Antibody side chains at the surface of a DUF3006 protein

The binder, an antibody Fv, covered a set of strands, their neighbouring loops and part of a helix on a DUF3006 domain-containing protein from Bacillales. This surface mixed glutamates and lysines with nonpolar side chains and exposed backbone. All structures and binding effects here were computed, and experiments might show something different.

Target sequence: MIRTGKYTVESIENDQVKLLSKEDETIAELLPVESFSFEIKEGDIVSVESNGSESGFEITLLETETNEMKSKVGDLLEKLKNKK

Starting binder: VH: EVQLQESGPSLVKPSQTLSLTCSVTGDSVTRQSWSWIRKFPGNKLEYMGYIDYYEETAYHPSLKSRISITRDTSKNQYYLQLNSVTTEDTATYYCASQNRYVWGAGTTVTVSS VL: DIVLTQSPATLSVTPGDSVSLSCRASQSVNHFLHWYQQKSHESPRLLIKYAKTLQSGIPSRFSGSGSGTDFTLSINSVETEDFGMYFCQQDREALWTFGGGTKLEIK

Residues are numbered sequentially along each chain. Binder residues are marked heavy or light, and all others belong to the target. Each variant was made from the best design so far, the incumbent, and compared with it.

1. Heavy Q98D put an acid in CDR-H3, replacing a glutamine that only grazed the target's Glu10 and Lys18. Introduced into the binder, it gave a predicted affinity that was severely compromised. No reliable binding pose emerged, and the starting design remained the incumbent. The aspartate may have repelled Glu10, or the glutamine may have helped to shape its own loop.

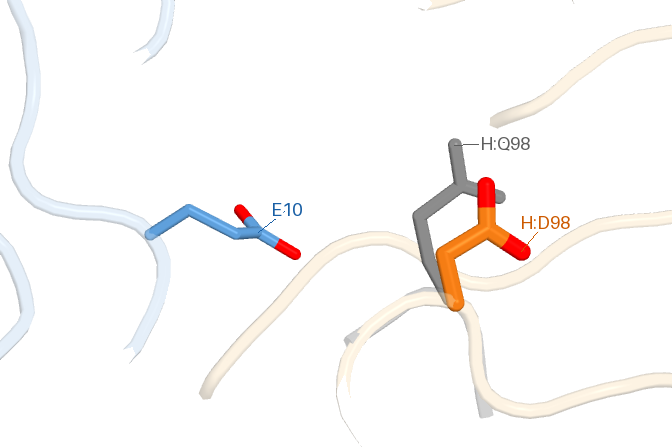
Heavy Q98D near Glu10, with the old side chain in gray, the new one in orange and the target residue in blue. Dashes in these pictures mark polar contacts in a single prediction; the text goes by what most predictions agree on, which may be fewer bonds.

2. Heavy S33E replaced a CDR-H1 serine that hydrogen-bonded to Glu10. Our model suggested that the edit enhanced recognition of the target, and this variant became the incumbent. The new glutamate lay close to the like charge of Glu10. Elsewhere, heavy Tyr54 gained packing against Ile45, while heavy Asn99 lost its packing against Glu10. Neighbouring acids normally repel, so the local contact did not explain the gain; a shift in the wider interface may have contributed.

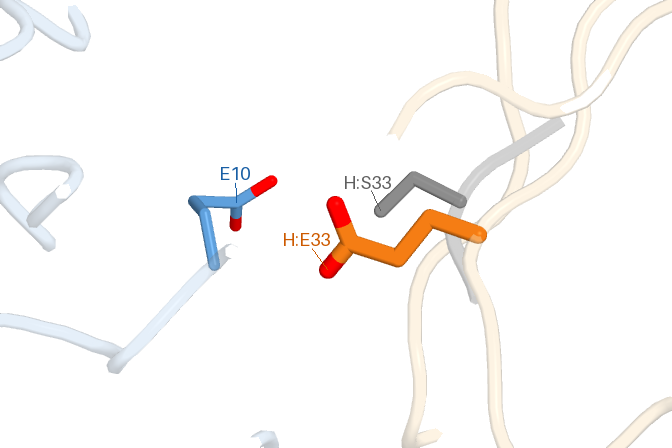
Heavy S33E beside the target's Glu10.

3. Heavy Y53L changed a CDR-H2 tyrosine that rested against Thr8, Glu42 and Gly43 and hydrogen-bonded to the backbone of Glu10. Carrying this edit, the binder was predicted to attach far less firmly. It could not be placed with confidence, and the incumbent stood. Leucine kept nonpolar bulk but lacked the flat ring and the hydroxyl, either of which may have mattered.

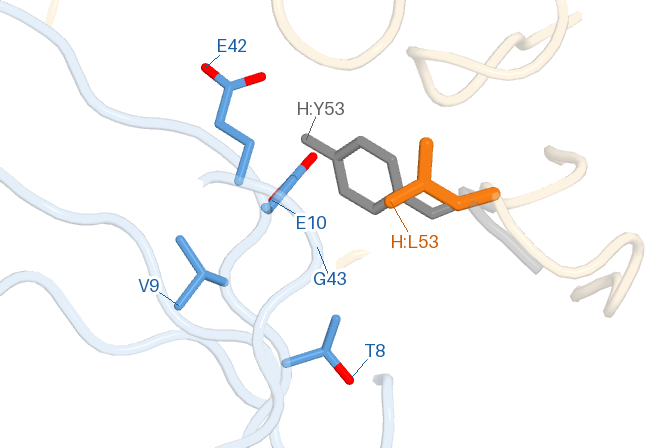
Heavy Y53L among the target's Thr8, Val9, Glu10, Glu42 and Gly43.

4. Heavy Y54M altered the adjacent tyrosine, which hydrogen-bonded to the backbone of Gly43 and lay against Ile45 and the helix residues Met69, Lys70 and Val73. The edit gave a computed affinity that was greatly reduced, and it was discarded. The pose was too uncertain to assign contacts. A flexible methionine probably could not replace a rigid ring that linked strand backbone to helix.

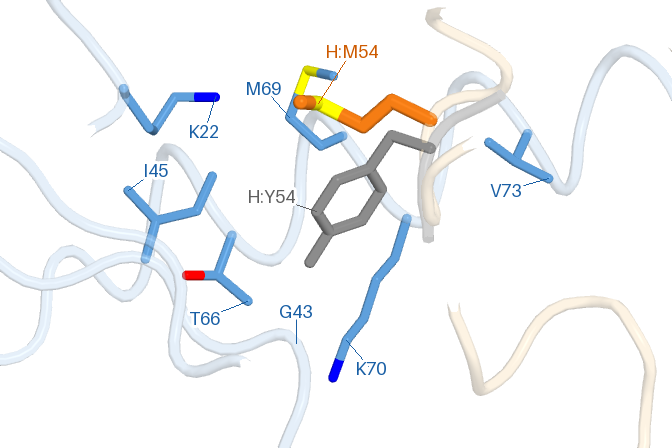
Heavy Y54M laid onto the incumbent's pose, with target residues including Gly43, Ile45, Met69, Lys70 and Val73.

5. Light F32Y added a hydroxyl to a CDR-L1 phenylalanine nestled against Lys18, Ala28, Glu29 and Leu30. Our model suggested that this strongly hindered recognition, so the phenylalanine stayed. No dependable complex was obtained. The ring may have fitted too closely to leave room for a hydroxyl, which is also costly to bury without a hydrogen-bonding partner.

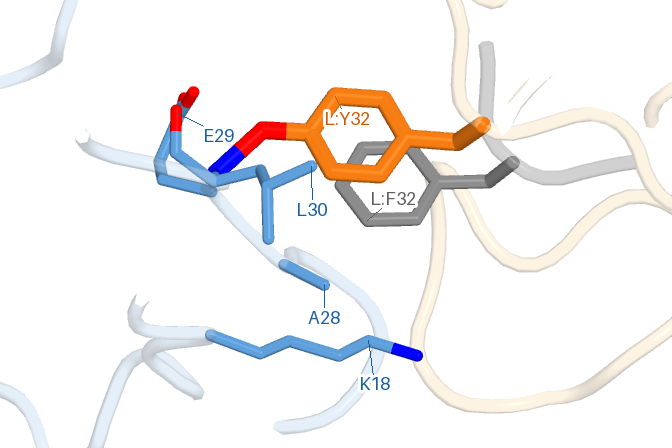
Light F32Y with the target's Lys18, Ala28, Glu29 and Leu30.

6. Light R92Y replaced a CDR-L3 arginine whose backbone hydrogen-bonded to the backbone of Ala28. With tyrosine there, the binder was expected to attach much less firmly, and the incumbent was kept. Its position on the target was unresolved. A backbone bond does not in itself require arginine, but this side chain had formed a salt bridge with Glu29 in the starting design, so its charge may still have been useful.

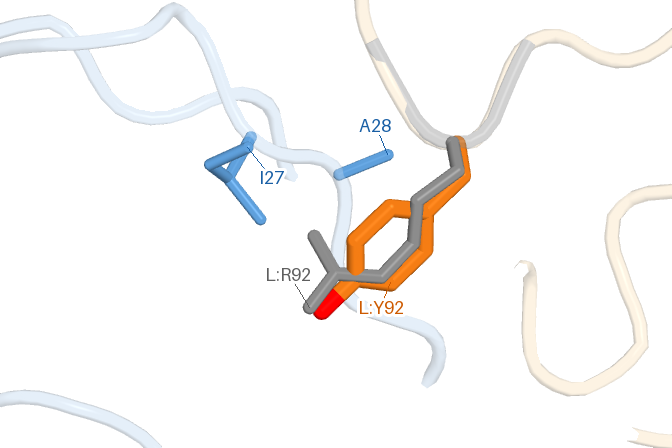
Light R92Y overlaid on the incumbent's pose, beside the target's Ile27 and Ala28.

7. Heavy Y53I returned to the tyrosine that touched Thr8, Glu42, Gly43 and the Glu10 backbone. Introduced into the binder, isoleucine gave a sharply lower predicted affinity and was not retained. The model settled on no trustworthy pose. As with leucine, a branched aliphatic chain probably could not match the ring's shape or replace its hydroxyl.

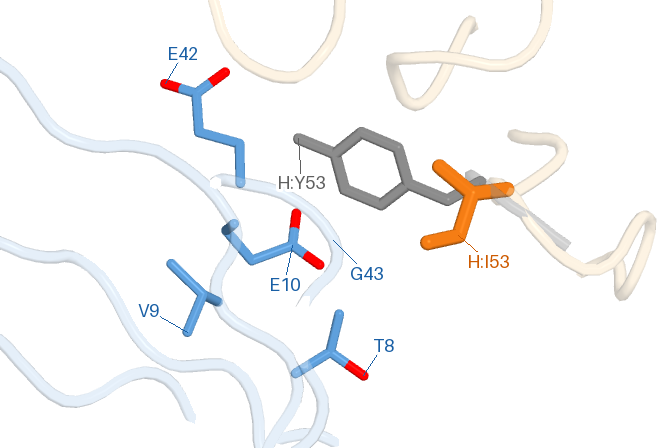
Heavy Y53I laid onto the incumbent's pose, with the target's Thr8, Val9, Glu10, Glu42 and Gly43.

8. Heavy Y53T put a small hydroxyl-bearing residue in place of the same tyrosine, which reached the Glu10 backbone. Our model suggested that the edit greatly hindered recognition, leaving the incumbent in place. New contacts could not be read reliably. Threonine holds its hydroxyl close to the main chain, so it probably lacked both the reach and the packing surface of tyrosine.

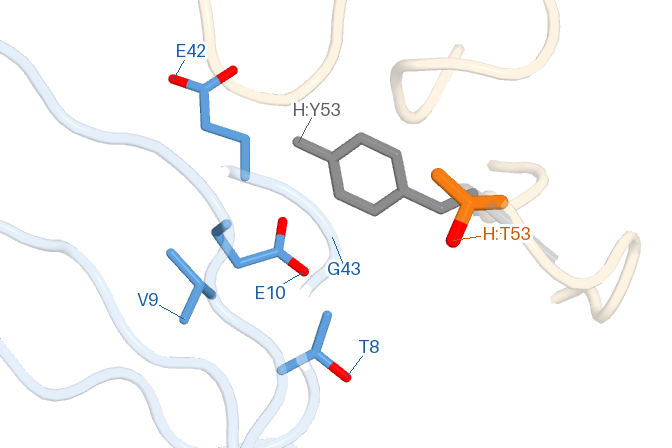
Heavy Y53T superimposed on the incumbent's pose, near the target's Thr8, Val9, Glu10, Glu42 and Gly43.

9. Heavy Y54L substituted leucine for the tyrosine spanning Gly43, Ile45 and the helix. Carrying it, the binder was predicted to hold the target far less firmly, and the edit was dropped. No convincing arrangement of the complex appeared. Leucine suits neighbours such as Met69 and Val73 in principle, so nonpolar character alone seemed insufficient.

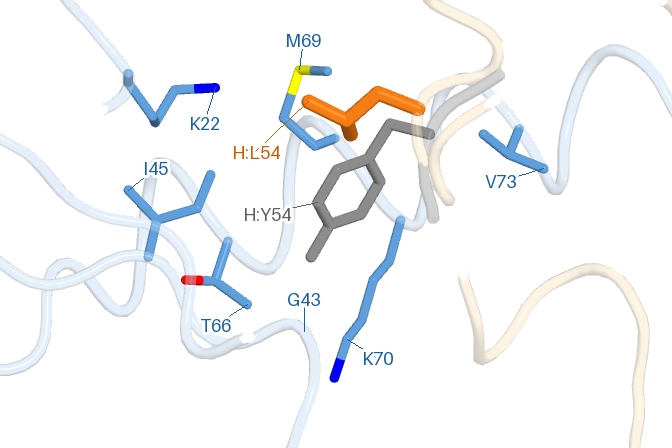
Heavy Y54L overlaid on the incumbent's pose, with target residues including Gly43, Ile45, Met69 and Val73.

10. Heavy Y53K brought a positive charge to the position where tyrosine met Thr8, Glu10, Glu42 and Gly43. The resulting affinity was severely compromised in the model, and the tyrosine was kept. The binding geometry remained uncertain. Although acids lay nearby, any attraction to them apparently could not make up for the lost ring and hydroxyl.

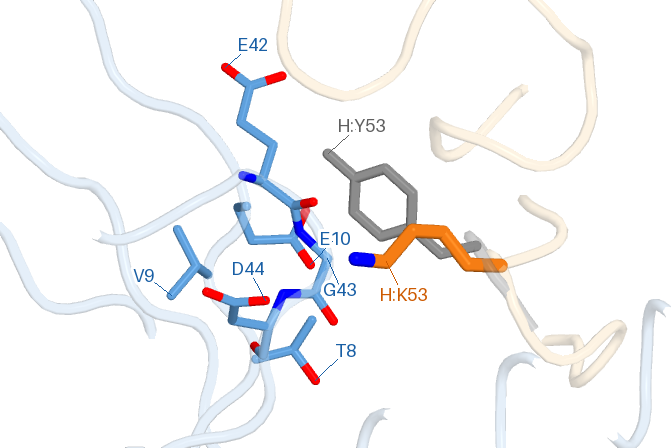
Heavy Y53K laid onto the incumbent's pose, with target residues including Thr8, Glu10, Glu42, Gly43 and Asp44.

11. Light R92N placed a short, neutral amide where arginine paired backbone to backbone with Ala28. Our model suggested that this badly hindered recognition, and the incumbent stood. The variant had no well-defined pose. Asparagine and tyrosine differ greatly in size but both lack a positive charge, which may have been the common problem near Glu29.

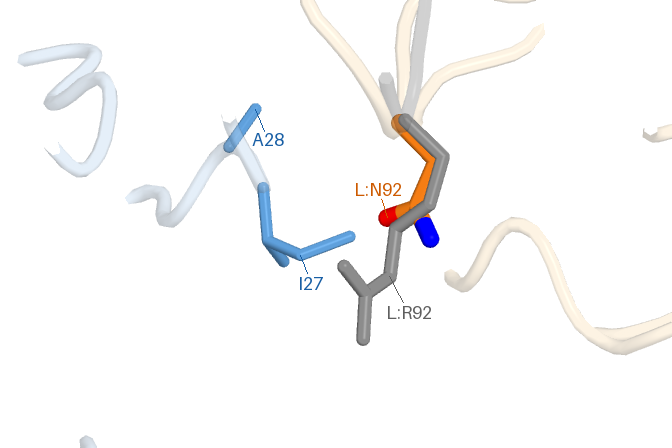
Light R92N superimposed on the incumbent's pose, next to the target's Ile27 and Ala28.

12. Light F32M exchanged the ring lying against Lys18, Ala28, Glu29 and Leu30 for a flexible chain. Carrying this edit, the binder was expected to attach less firmly, and it did not displace the incumbent. Methionine still touched Lys18, Glu29 and Leu30 but lost Ala28, while heavy Glu33 and heavy Tyr53 gained packing against Glu10. The setback was milder than with tyrosine, perhaps because methionine could adapt to the site, though it filled it less well than phenylalanine.

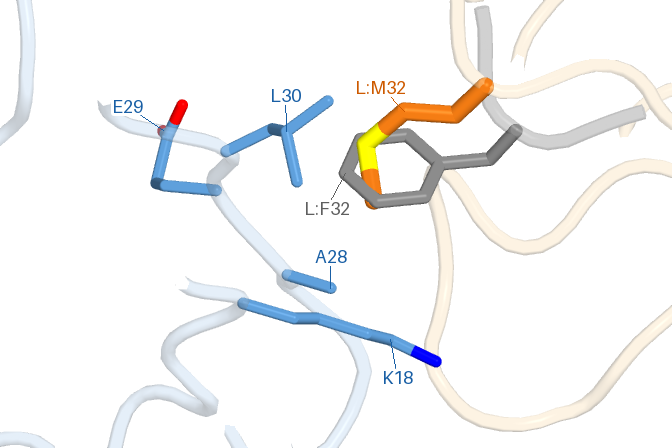
Light F32M among the target's Lys18, Ala28, Glu29 and Leu30.

13. Light D91K reversed the charge of a CDR-L3 aspartate that formed a salt bridge with Lys18. Introduced into the binder, it gave a far weaker predicted affinity and was set aside. The model could not seat the variant reliably. The likely cause was that an attraction to Lys18 had become a repulsion, with a longer side chain to accommodate as well.

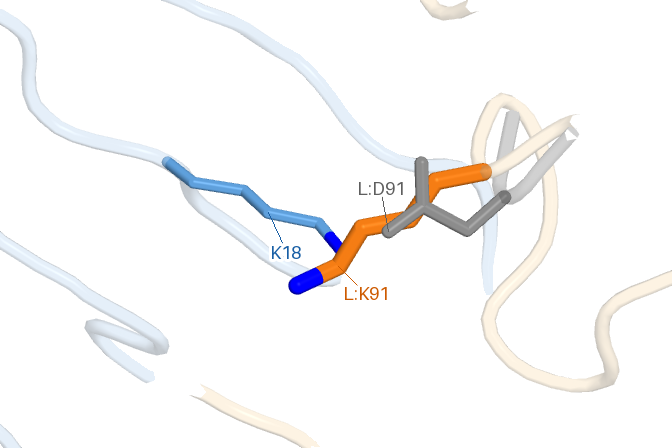
Light D91K laid onto the incumbent's pose, beside the target's Lys18.

14. Heavy Y54I replaced the tyrosine that bonded to the Gly43 backbone and leaned on Ile45, Met69, Lys70 and Val73. Our model suggested that recognition was greatly hindered, so the incumbent was unchanged. No credible pose was found. Like methionine and leucine, isoleucine removed ring and hydroxyl together, so their separate contributions remained unknown.

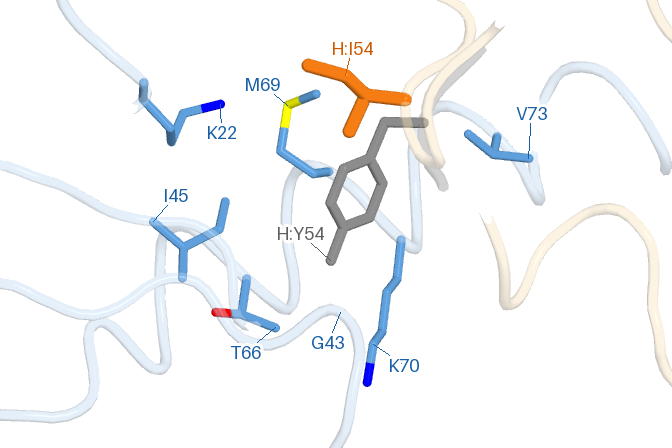
Heavy Y54I overlaid on the incumbent's pose, with target residues including Gly43, Ile45, Met69, Lys70 and Val73.

15. Heavy R100N removed a CDR-H3 arginine that formed salt bridges with Glu13 and Glu42. With asparagine there, the binder was predicted to attach much less firmly, and the arginine stayed. The variant's placement was doubtful. A short, neutral amide probably could neither span these acids nor offset their charge.

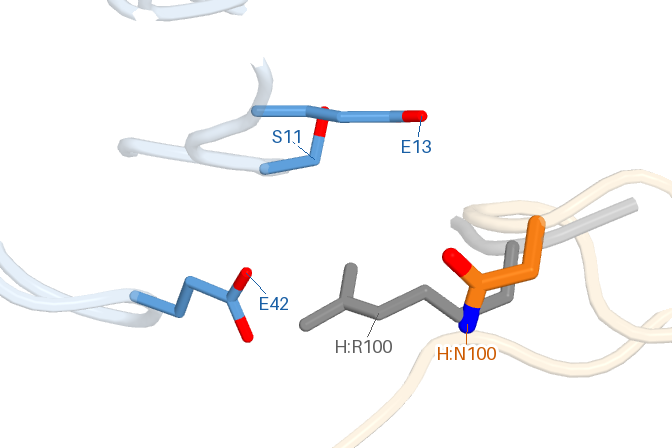
Heavy R100N with the target's Ser11, Glu13 and Glu42.

16. Heavy R100T put threonine in place of that same arginine between Glu13 and Glu42. This edit gave a computed affinity that was severely compromised, and it was not carried forward. The complex was again too uncertain to interpret. Together with asparagine, the result suggested that polarity was no substitute for a long, positively charged side chain.

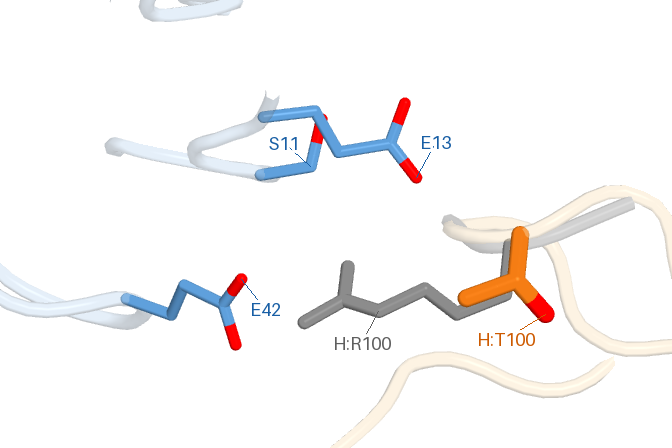
Heavy R100T near the target's Ser11, Glu13 and Glu42.

17. Light E93R reversed the charge of a CDR-L3 glutamate that made only glancing contact with Glu25, Thr26 and Ile27. Our model suggested that the edit enhanced recognition, and the variant became the incumbent. The arginine formed a salt bridge with Glu25 and lay against Ile27, while light Ala94 regained packing and a backbone hydrogen bond with Thr26. Replacing a like charge with an opposite one probably helped this loop settle against the target.

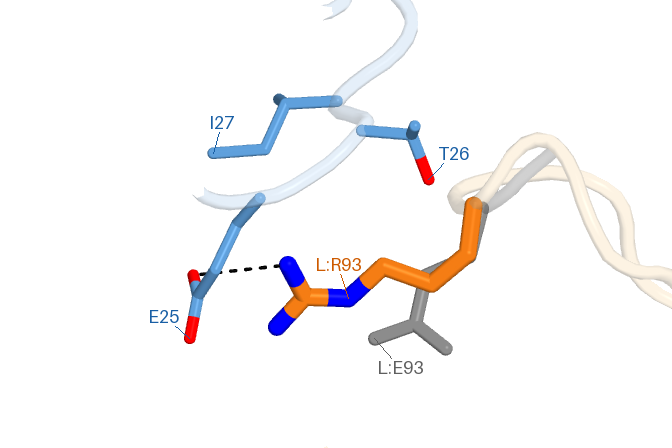
Light E93R beside the target's Glu25, Thr26 and Ile27.

The best design overall carried heavy S33E and light E93R. It was predicted to bind far better than the starting design, although confidence in its modelled interface was only moderate.

Final binder: VH: EVQLQESGPSLVKPSQTLSLTCSVTGDSVTRQEWSWIRKFPGNKLEYMGYIDYYEETAYHPSLKSRISITRDTSKNQYYLQLNSVTTEDTATYYCASQNRYVWGAGTTVTVSS VL: DIVLTQSPATLSVTPGDSVSLSCRASQSVNHFLHWYQQKSHESPRLLIKYAKTLQSGIPSRFSGSGSGTDFTLSINSVETEDFGMYFCQQDRRALWTFGGGTKLEIK

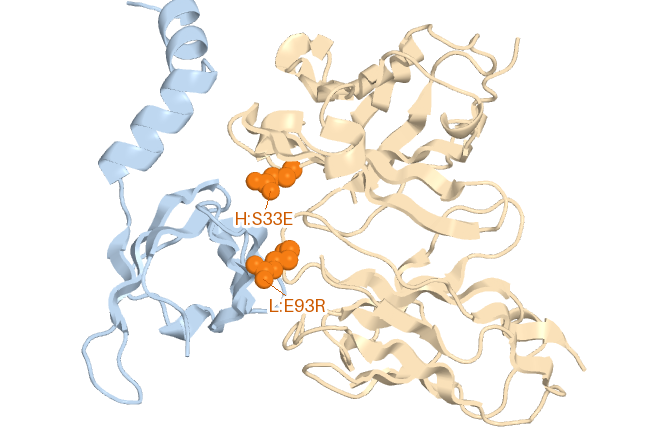
The whole final complex, with the target in pale blue, the binder in pale orange and the side chains changed by heavy S33E and light E93R as orange spheres.

Taken together, the predictions favored particular aromatic side chains at the packing sites. Heavy Tyr53 and heavy Tyr54 each combined packing with a hydrogen bond to target backbone, at Glu10 and Gly43 respectively, and every replacement tried, all of them nonaromatic, fared far worse. Light Phe32 suited the patch formed by Lys18 and Ala28 to Leu30, where methionine was poorer and tyrosine much poorer.

Around these rings, the predictions mostly favored complementary charge: heavy Arg100 against Glu13 and Glu42, light Asp91 against Lys18, light Arg93 against Glu25, and light Arg92, which bridged to Glu29 again in the final design. Heavy Glu33 was the exception, preferred to serine despite lying near Glu10, for reasons the contacts left unclear. The changes to avoid, on these predictions, were stripping out the rings, adding a hydroxyl to light Phe32, neutralizing or reversing the paired charges, and putting aspartate in place of heavy Gln98, however lightly that glutamine touched the target.